Client: The target is regulatory protein RecX from Bacteroidales: MKKELSPEEALYRAAALCSTAERCKSEIEEKLSRWGISASETHRIVDRLEQEKYIDESRYCRSFVNDKIRFDHWGRIKITAALRQKKINNEHIQAALSQIDEGYYRTLLQEILTKKRSSLGNEESPANRAKLARFAISRGFEPGLVFTLLDTTCNRNLYDDQPST

The starting minibinder is: GDELFMRSKPVYHKYNKKDLNKKQKEAYERLEMALFYLAQAMEEVKDAGEPSKALLKKLARREKQAAKELAVFLKLAA

Predicted starting complex, target first:
């Protein structure tokens, strides 16, 4: 009776995991470590999985960014922090983030702020603006964009007597 | 309705990101990351009411993460 997984058995099991969901290198490395695979064999297995396209960190990043933007409503900073924790190359991260539609991203942030404003009672006050900004930044949205949106909304309301149309 | 935080926005964003060189852009991004961790910590405290030991450990982690980012920012700004 075999006591431990051989490197070949570990490769096949890891490939099966990659077939059920997108996996990054660090996730597979953690699994292999828990199965008792040496560091040197782990590198060989992960390299093989990447060569055979079971692992593709560019593809992983695109899927991760799409999911977090569309379903969890994370801003780019939170997404970046999460992907760095997964030890993903910054070039892959930046490439995936660059594919975000800026109009969609801005609209998402506006919707998040509108919903939060409603939960605060819709009162325009410095305290509520600070709470709105903190909330949006905690979701990973860039402070510059957050303050620009809050300031633009405030300036429009303050200067509604500006000529326009 | 302007809040003090919003009225100080120009000071907060003294440098336009598109006008920055590579080192300055990295420094700005480190500051953004630090603010992200601090904002997370503040939201976690707001939701907790009275802090537990587990919450205090989580807040200490956020502080360390923000301090690390700020330390890199200060080196880049020197």
């Amino acid at each position: 009776m075999k006591k431990e997984l051989s490197p070949e058995e570990a490769l096949y099991r890891a490939a099966a995991l990659c077939s059920t969901a997108e996996r990054c290198k660090s996730e597979i490395e953690e699994k292999l470590s828990r199965w008792g695979i040496s560091a040197s064999e782990t590198h060989r297995i992960v390299d093989r999985l990447e060569q055979e396209k079971y692992i593709d960190e560019s593809r992983y990043c695109r899927s991760f960014v799409n999911d977090k933007i569309r379903f969890d409503h994370w801003g780019r900073i939170k997404i970046t922090a999460a992907l760095r924790q997964k030890k993903i190359n910054n070039e892959h991260i930046q490439a995936a983030l660059s594919q975000i539609d800026e109009g969609y991203y801005r609209t998402l942030l506006q919707e998040i702020l509108t919903k939060k404003r409603s939960s605060l009672g819709n009162e325009e006050s410095p305290a509520n603006r600070a709470k709105l900004a903190r909330f949006a930044i905690s979701r990973g949205f860039e402070p510059g964009l957050v303050f620009t949106l809050l300031d633009t909304t405030c300036n429009r309301n303050l200067y509604d007597d500006q000529p326009s149309t | 309705g302007d809040e003090l935080f919003m009225r100080s926005k120009p000071v907060y964003h003294k440098y336009n990101k598109k006008d920055l060189n590579k080192k300055q852009k990295e420094a700005y991004e480190r500051l953004e990351m630090a603010l992200f961790y601090l904002a997370q910590a503040m939201e976690e405290v707001k939701d907790a009411g009275e802090p537990s030991k587990a919450l205090l450990k989580k807040l200490a982690r956020r502080e360390k993460q923000a301090a690390k980012e700020l330390a890199v920012f200060l080196k880049l700004a020197a």

Consultant: All structures and outcomes here are computed predictions, untested by experiment.

Client: What do the binder changes Q40→M and V72→K do?

Consultant: Predicted binding is essentially unchanged, so the starting design remains our reference. Methionine rests against the target's S138 just as glutamine does, and position 72 makes no lasting contact with either side chain.

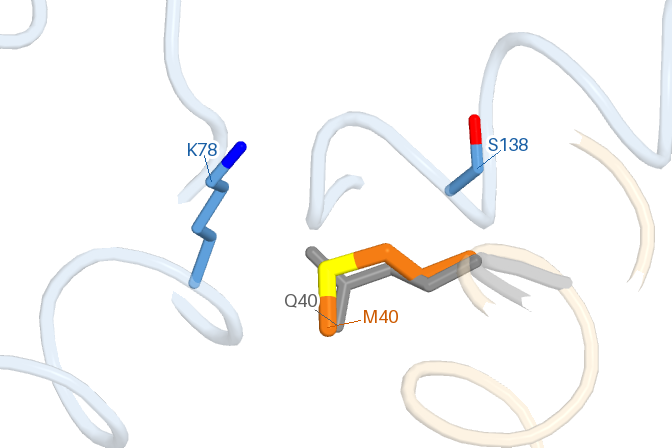
Q40→M near target K78 and S138, with the old side chain gray, the new one orange and target residues blue. Throughout, dashed lines are the polar contacts of just the one model drawn; the discussion ignores those that don't recur across predictions.

Client: What about F36→Y with E43→N?

Consultant: This variant is expected to be a weaker binder. Tyrosine keeps phenylalanine's neighbors, but N43 trades a salt bridge with target R134 for a hydrogen bond to S138. The binder shifts, and its first helix loses contacts with target F147. Either change could be responsible.

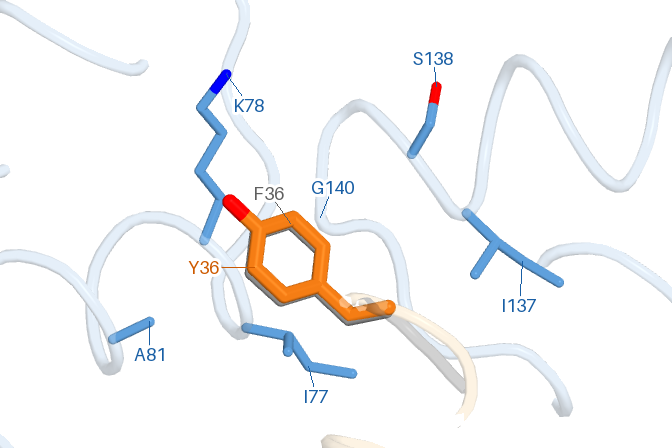
F36→Y among target I77, K78, S138 and G140.

Client: And K9→Y with Y12→L?

Consultant: The modelled interface improves greatly, making this the reference. Y9 gives up lysine's salt bridge to target D151, but hydrogen-bonds to D151 and R129 and still lies against F147. L12 reaches target P143, whereas Y12 has no stable partner. Better coverage of this nonpolar patch may explain the gain, though the two contributions cannot be separated.

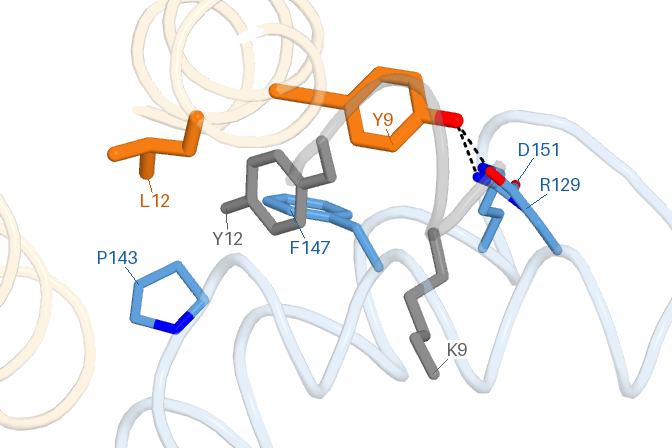
K9→Y and Y12→L near target R129, P143, F147 and D151, with the old binder overlaid on the new pose.

Client: How do M33→R and L35→K fare?

Consultant: Predicted binding is sharply reduced, and the binder cannot be placed reliably. In the reference, M33 meets target I77, T80 and A81, while L35 touches target P143. Putting charges against these largely nonpolar surfaces is probably costly.

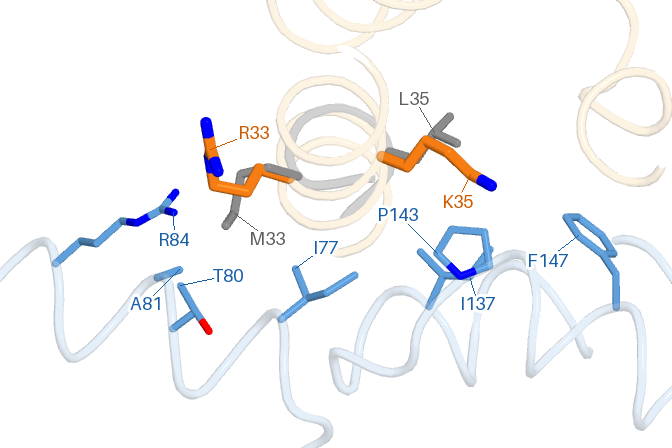
M33→R and L35→K, overlaid on the earlier pose, near target I77, T80, A81 and P143.

Client: What happens with H13→L and F36→T?

Consultant: The pair is predicted to weaken binding. L13 engages target F147, T148 and D151 more than histidine does. However, the small threonine loses the ring's contacts with target K78, S138 and G140, reaching only I77 and I137. That loss may outweigh any gain at 13.

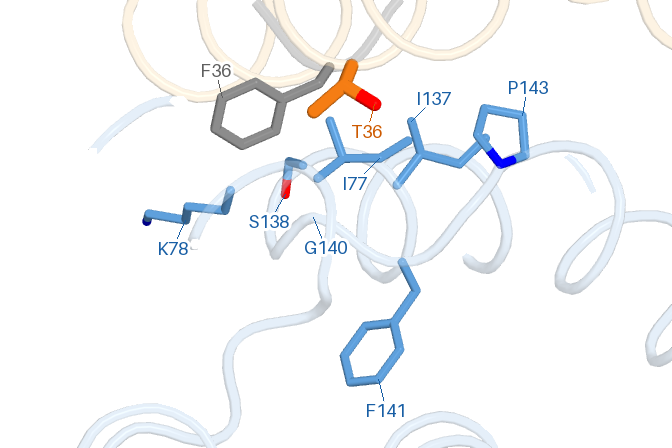
F36→T beside target I77, K78, I137, S138 and G140.

Client: And S8→I with K46→E?

Consultant: Predicted binding is improved, and both changes join the reference. K46 sits near the target's similarly charged K116, whereas E46 forms a salt bridge with target R134. The binder's F5 and Y9 also gain contact with target A133. Position 8 has no lasting contact either way, so the charge reversal is the likelier cause, though it is not tested alone.

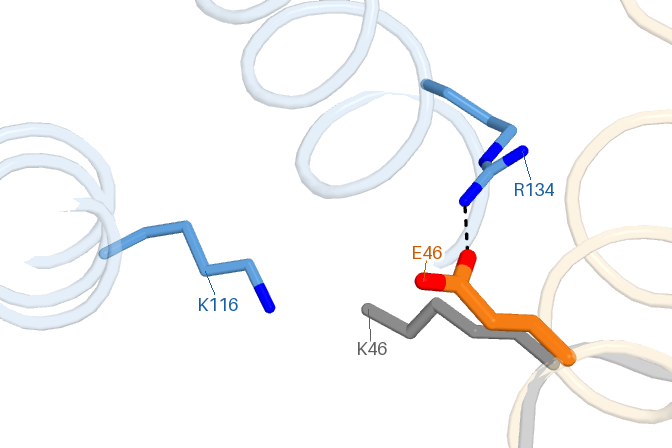
K46→E with target K116 and R134.

Client: What if H13→L comes with F36→L?

Consultant: The modelled interface deteriorates. L13 keeps target F147 and adds P143, but the binder's E32 and L35 lose touch with that proline. L36 no longer reaches target G140, suggesting that leucine covers this surface less well than a flat ring.

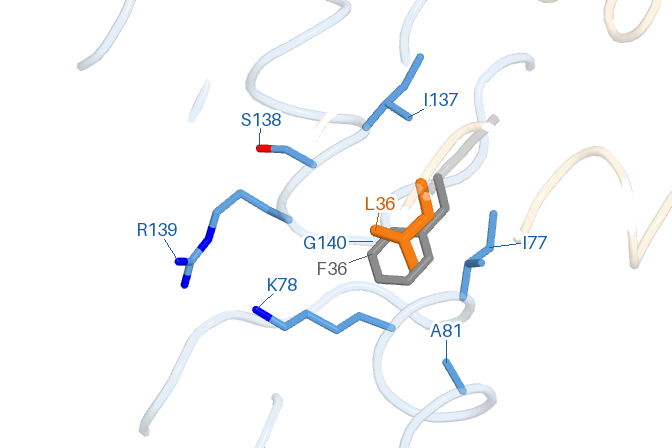
F36→L among target I77, K78, S138 and G140.

Client: How about F5→W and Y9→L?

Consultant: A weaker binder is expected. In the reference, Y9 spans target A133, I137, P143, V146 and F147, of which leucine retains only F147. W5 holds target R134 and I137 but loses A133. The shorter reach at 9 is a plausible cause.

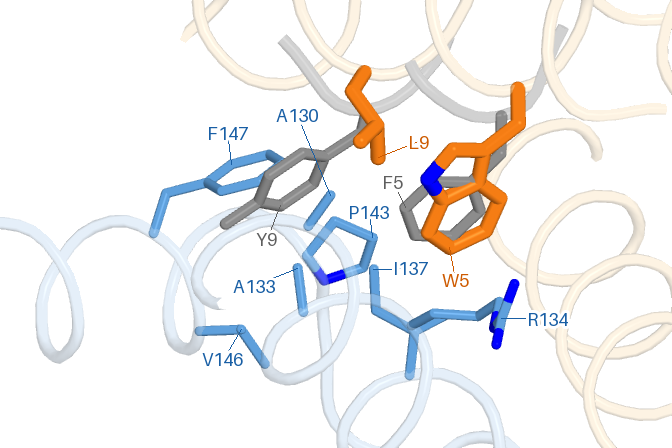
Y9→L and F5→W near target A133, R134, I137, P143 and F147.

Client: What does L35→K do alongside M42→W?

Consultant: Together they are predicted to weaken binding severely. Tryptophan leans on target R134 as methionine does, while K35 keeps target P143 but loses I137. Both variants containing K35 fare very poorly, which suggests this spot needs a nonpolar side chain, although neither isolates it.

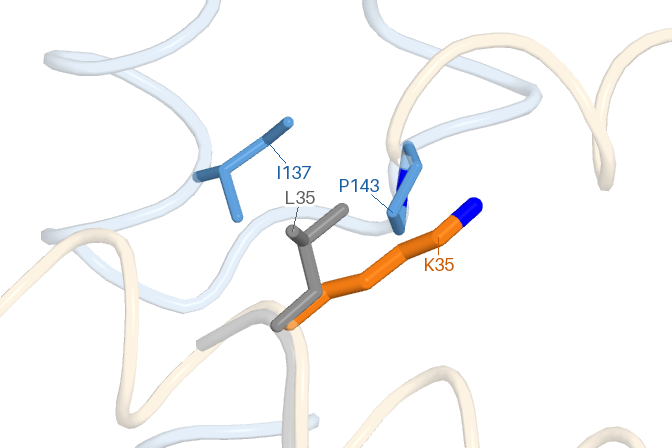
L35→K beside target I137 and P143.

Client: And E32→P with M33→Q?

Consultant: Predicted binding is reduced. P32 keeps target P143 but loses I77. Q33 only grazes target I77 and R84, giving up methionine's fit against I77, T80 and A81. Proline may also strain the binder's second helix.

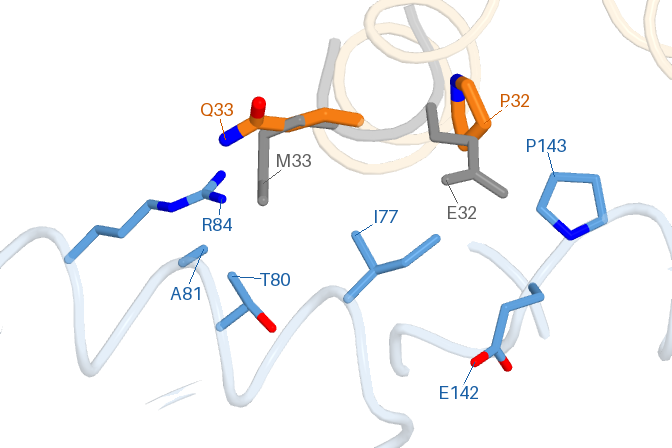
M33→Q and E32→P near target I77, T80, A81, R84 and P143.

Client: What comes of Y9→V and E32→R?

Consultant: This variant is expected to bind more weakly. R32 retains glutamate's contacts with target I77 and P143, but V9 touches only target F147. As with leucine, a smaller side chain seems to leave tyrosine's patch uncovered.

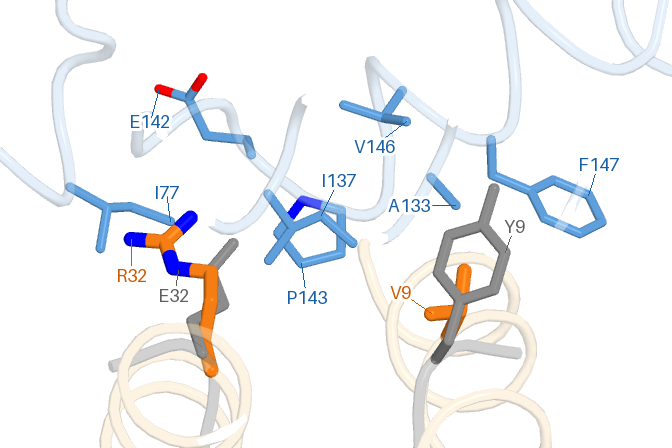
Y9→V and E32→R near target I77, I137, P143 and F147.

Client: How do F5→H and A39→G compare with the reference?

Consultant: The modelled interface deteriorates greatly. F5 lies across target A133, R134 and I137, whereas histidine merely brushes R134. Glycine removes the methyl group that meets target I137 and S138, and may loosen the helix. Both losses could matter.

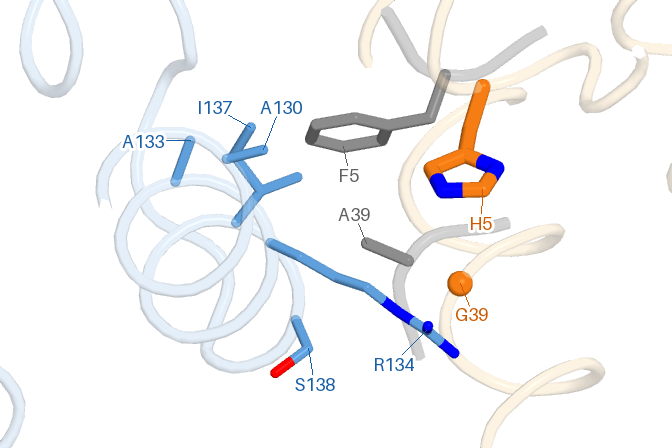
F5→H and A39→G near target A133, R134, I137 and S138.

Client: What about F5→Y with E46→N?

Consultant: These changes are predicted to weaken binding. Y5 hydrogen-bonds to the target backbone at A133 and R134, but neutral N46 loses the salt bridge to that arginine. This fits a useful role for negative charge at 46, though Y5 may carry its own cost.

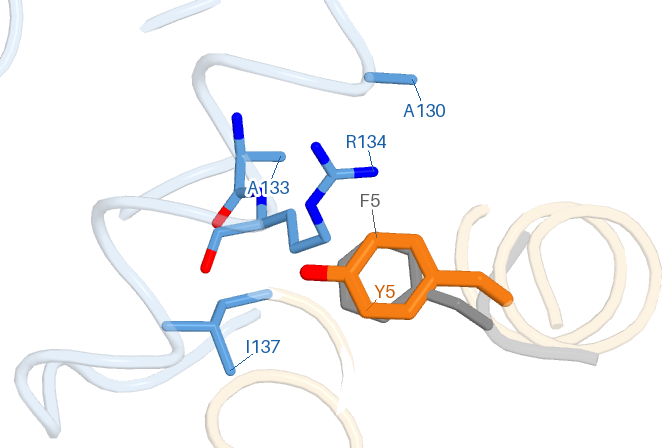
F5→Y beside target A130, A133, R134 and I137.

Client: And F5→Y with F36→Y?

Consultant: Predicted binding is reduced, for reasons the contacts leave unclear. Y36 keeps the same neighbors, and Y5 hydrogen-bonds to the backbone of target R134. Position 5 does lose target A133, and Y9 loses target P143. The added hydroxyls may be awkward to bury.

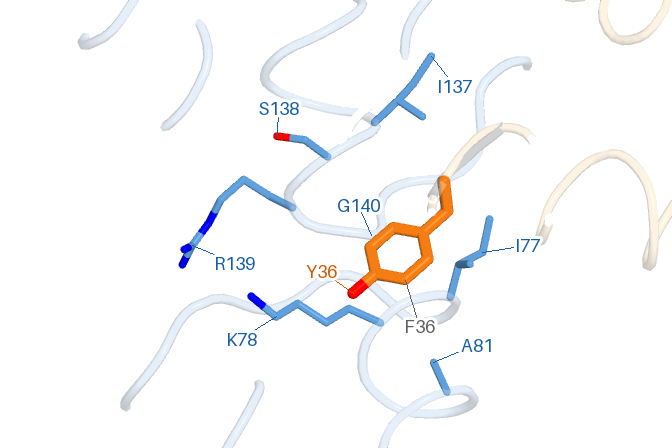
F36→Y near target I77, K78, S138 and G140.

Client: What follows from I8→V and E32→Q?

Consultant: The modelled interface deteriorates. Q32 adds target E142 to the existing I77 and P143 contacts, and V8 skims target F147. Elsewhere, F5 and Y9 both lose target A133, and Y9 moves from target I137 toward D151. That indirect rearrangement may be the cost.

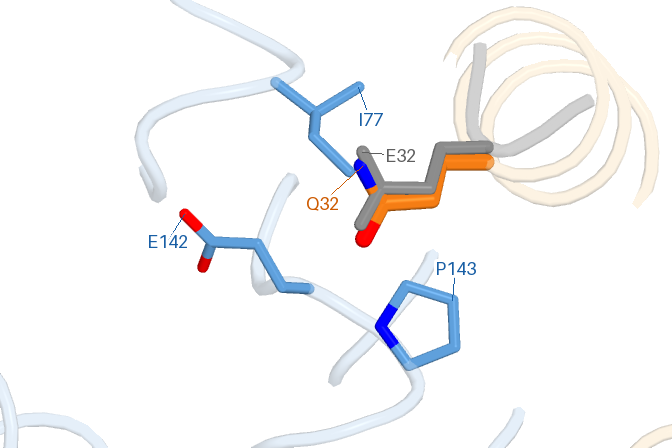
E32→Q with target I77, E142 and P143.

Client: How about M6→V and A39→L?

Consultant: A much weaker binder is expected. V6 loses methionine's contact with target A130. L39 keeps target I137 and S138 and reaches R134, but that arginine loses its contact with binder M42 and its salt bridge with binder E43. Leucine may crowd a space suited to alanine.

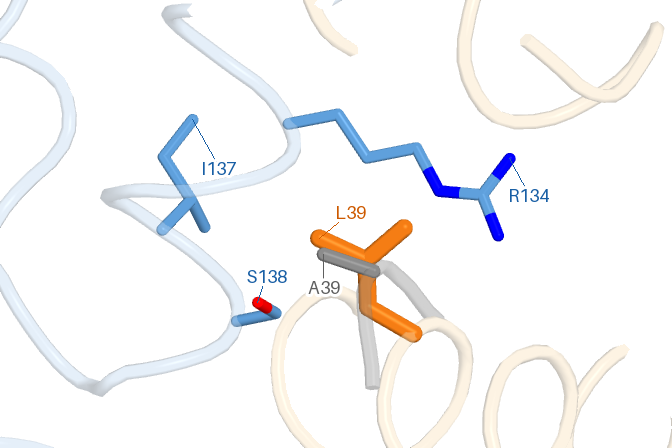
A39→L against target R134, I137 and S138.

Client: Which design comes out best overall?

Consultant: The one carrying S8→I, K9→Y, Y12→L and K46→E. It is predicted to bind far more strongly than the start, with a confidently modelled interface: GDELFMRIYPVLHKYNKKDLNKKQKEAYERLEMALFYLAQAMEEVEDAGEPSKALLKKLARREKQAAKELAVFLKLAA

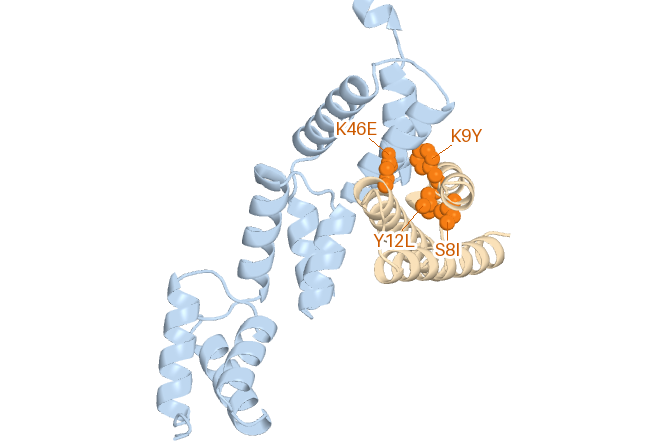
The final complex, with the target pale blue, the binder pale orange and side chains that differ from the start as orange spheres.

Client: So what does this target want from a binder?

Consultant: The predictions favor two helices covering a nonpolar surface, with acidic residues alongside. On the binder's first helix, aromatic F5 and Y9, together with L12, cover the target patch around A133, I137, P143 and F147. On the second, E32, M33 and F36 gather around target I77, while nonpolar L35 and small A39 meet target I137. The binder's E43 and E46 both pair with target R134.

The predictions argue against smaller side chains at 9 or 36, more polar rings at 5 or 36, positive charge at 33 or 35, glycine or bulk at 39, and removing the acids at 32, 43 or 46. Because the changes come in pairs, each single-position preference remains an inference.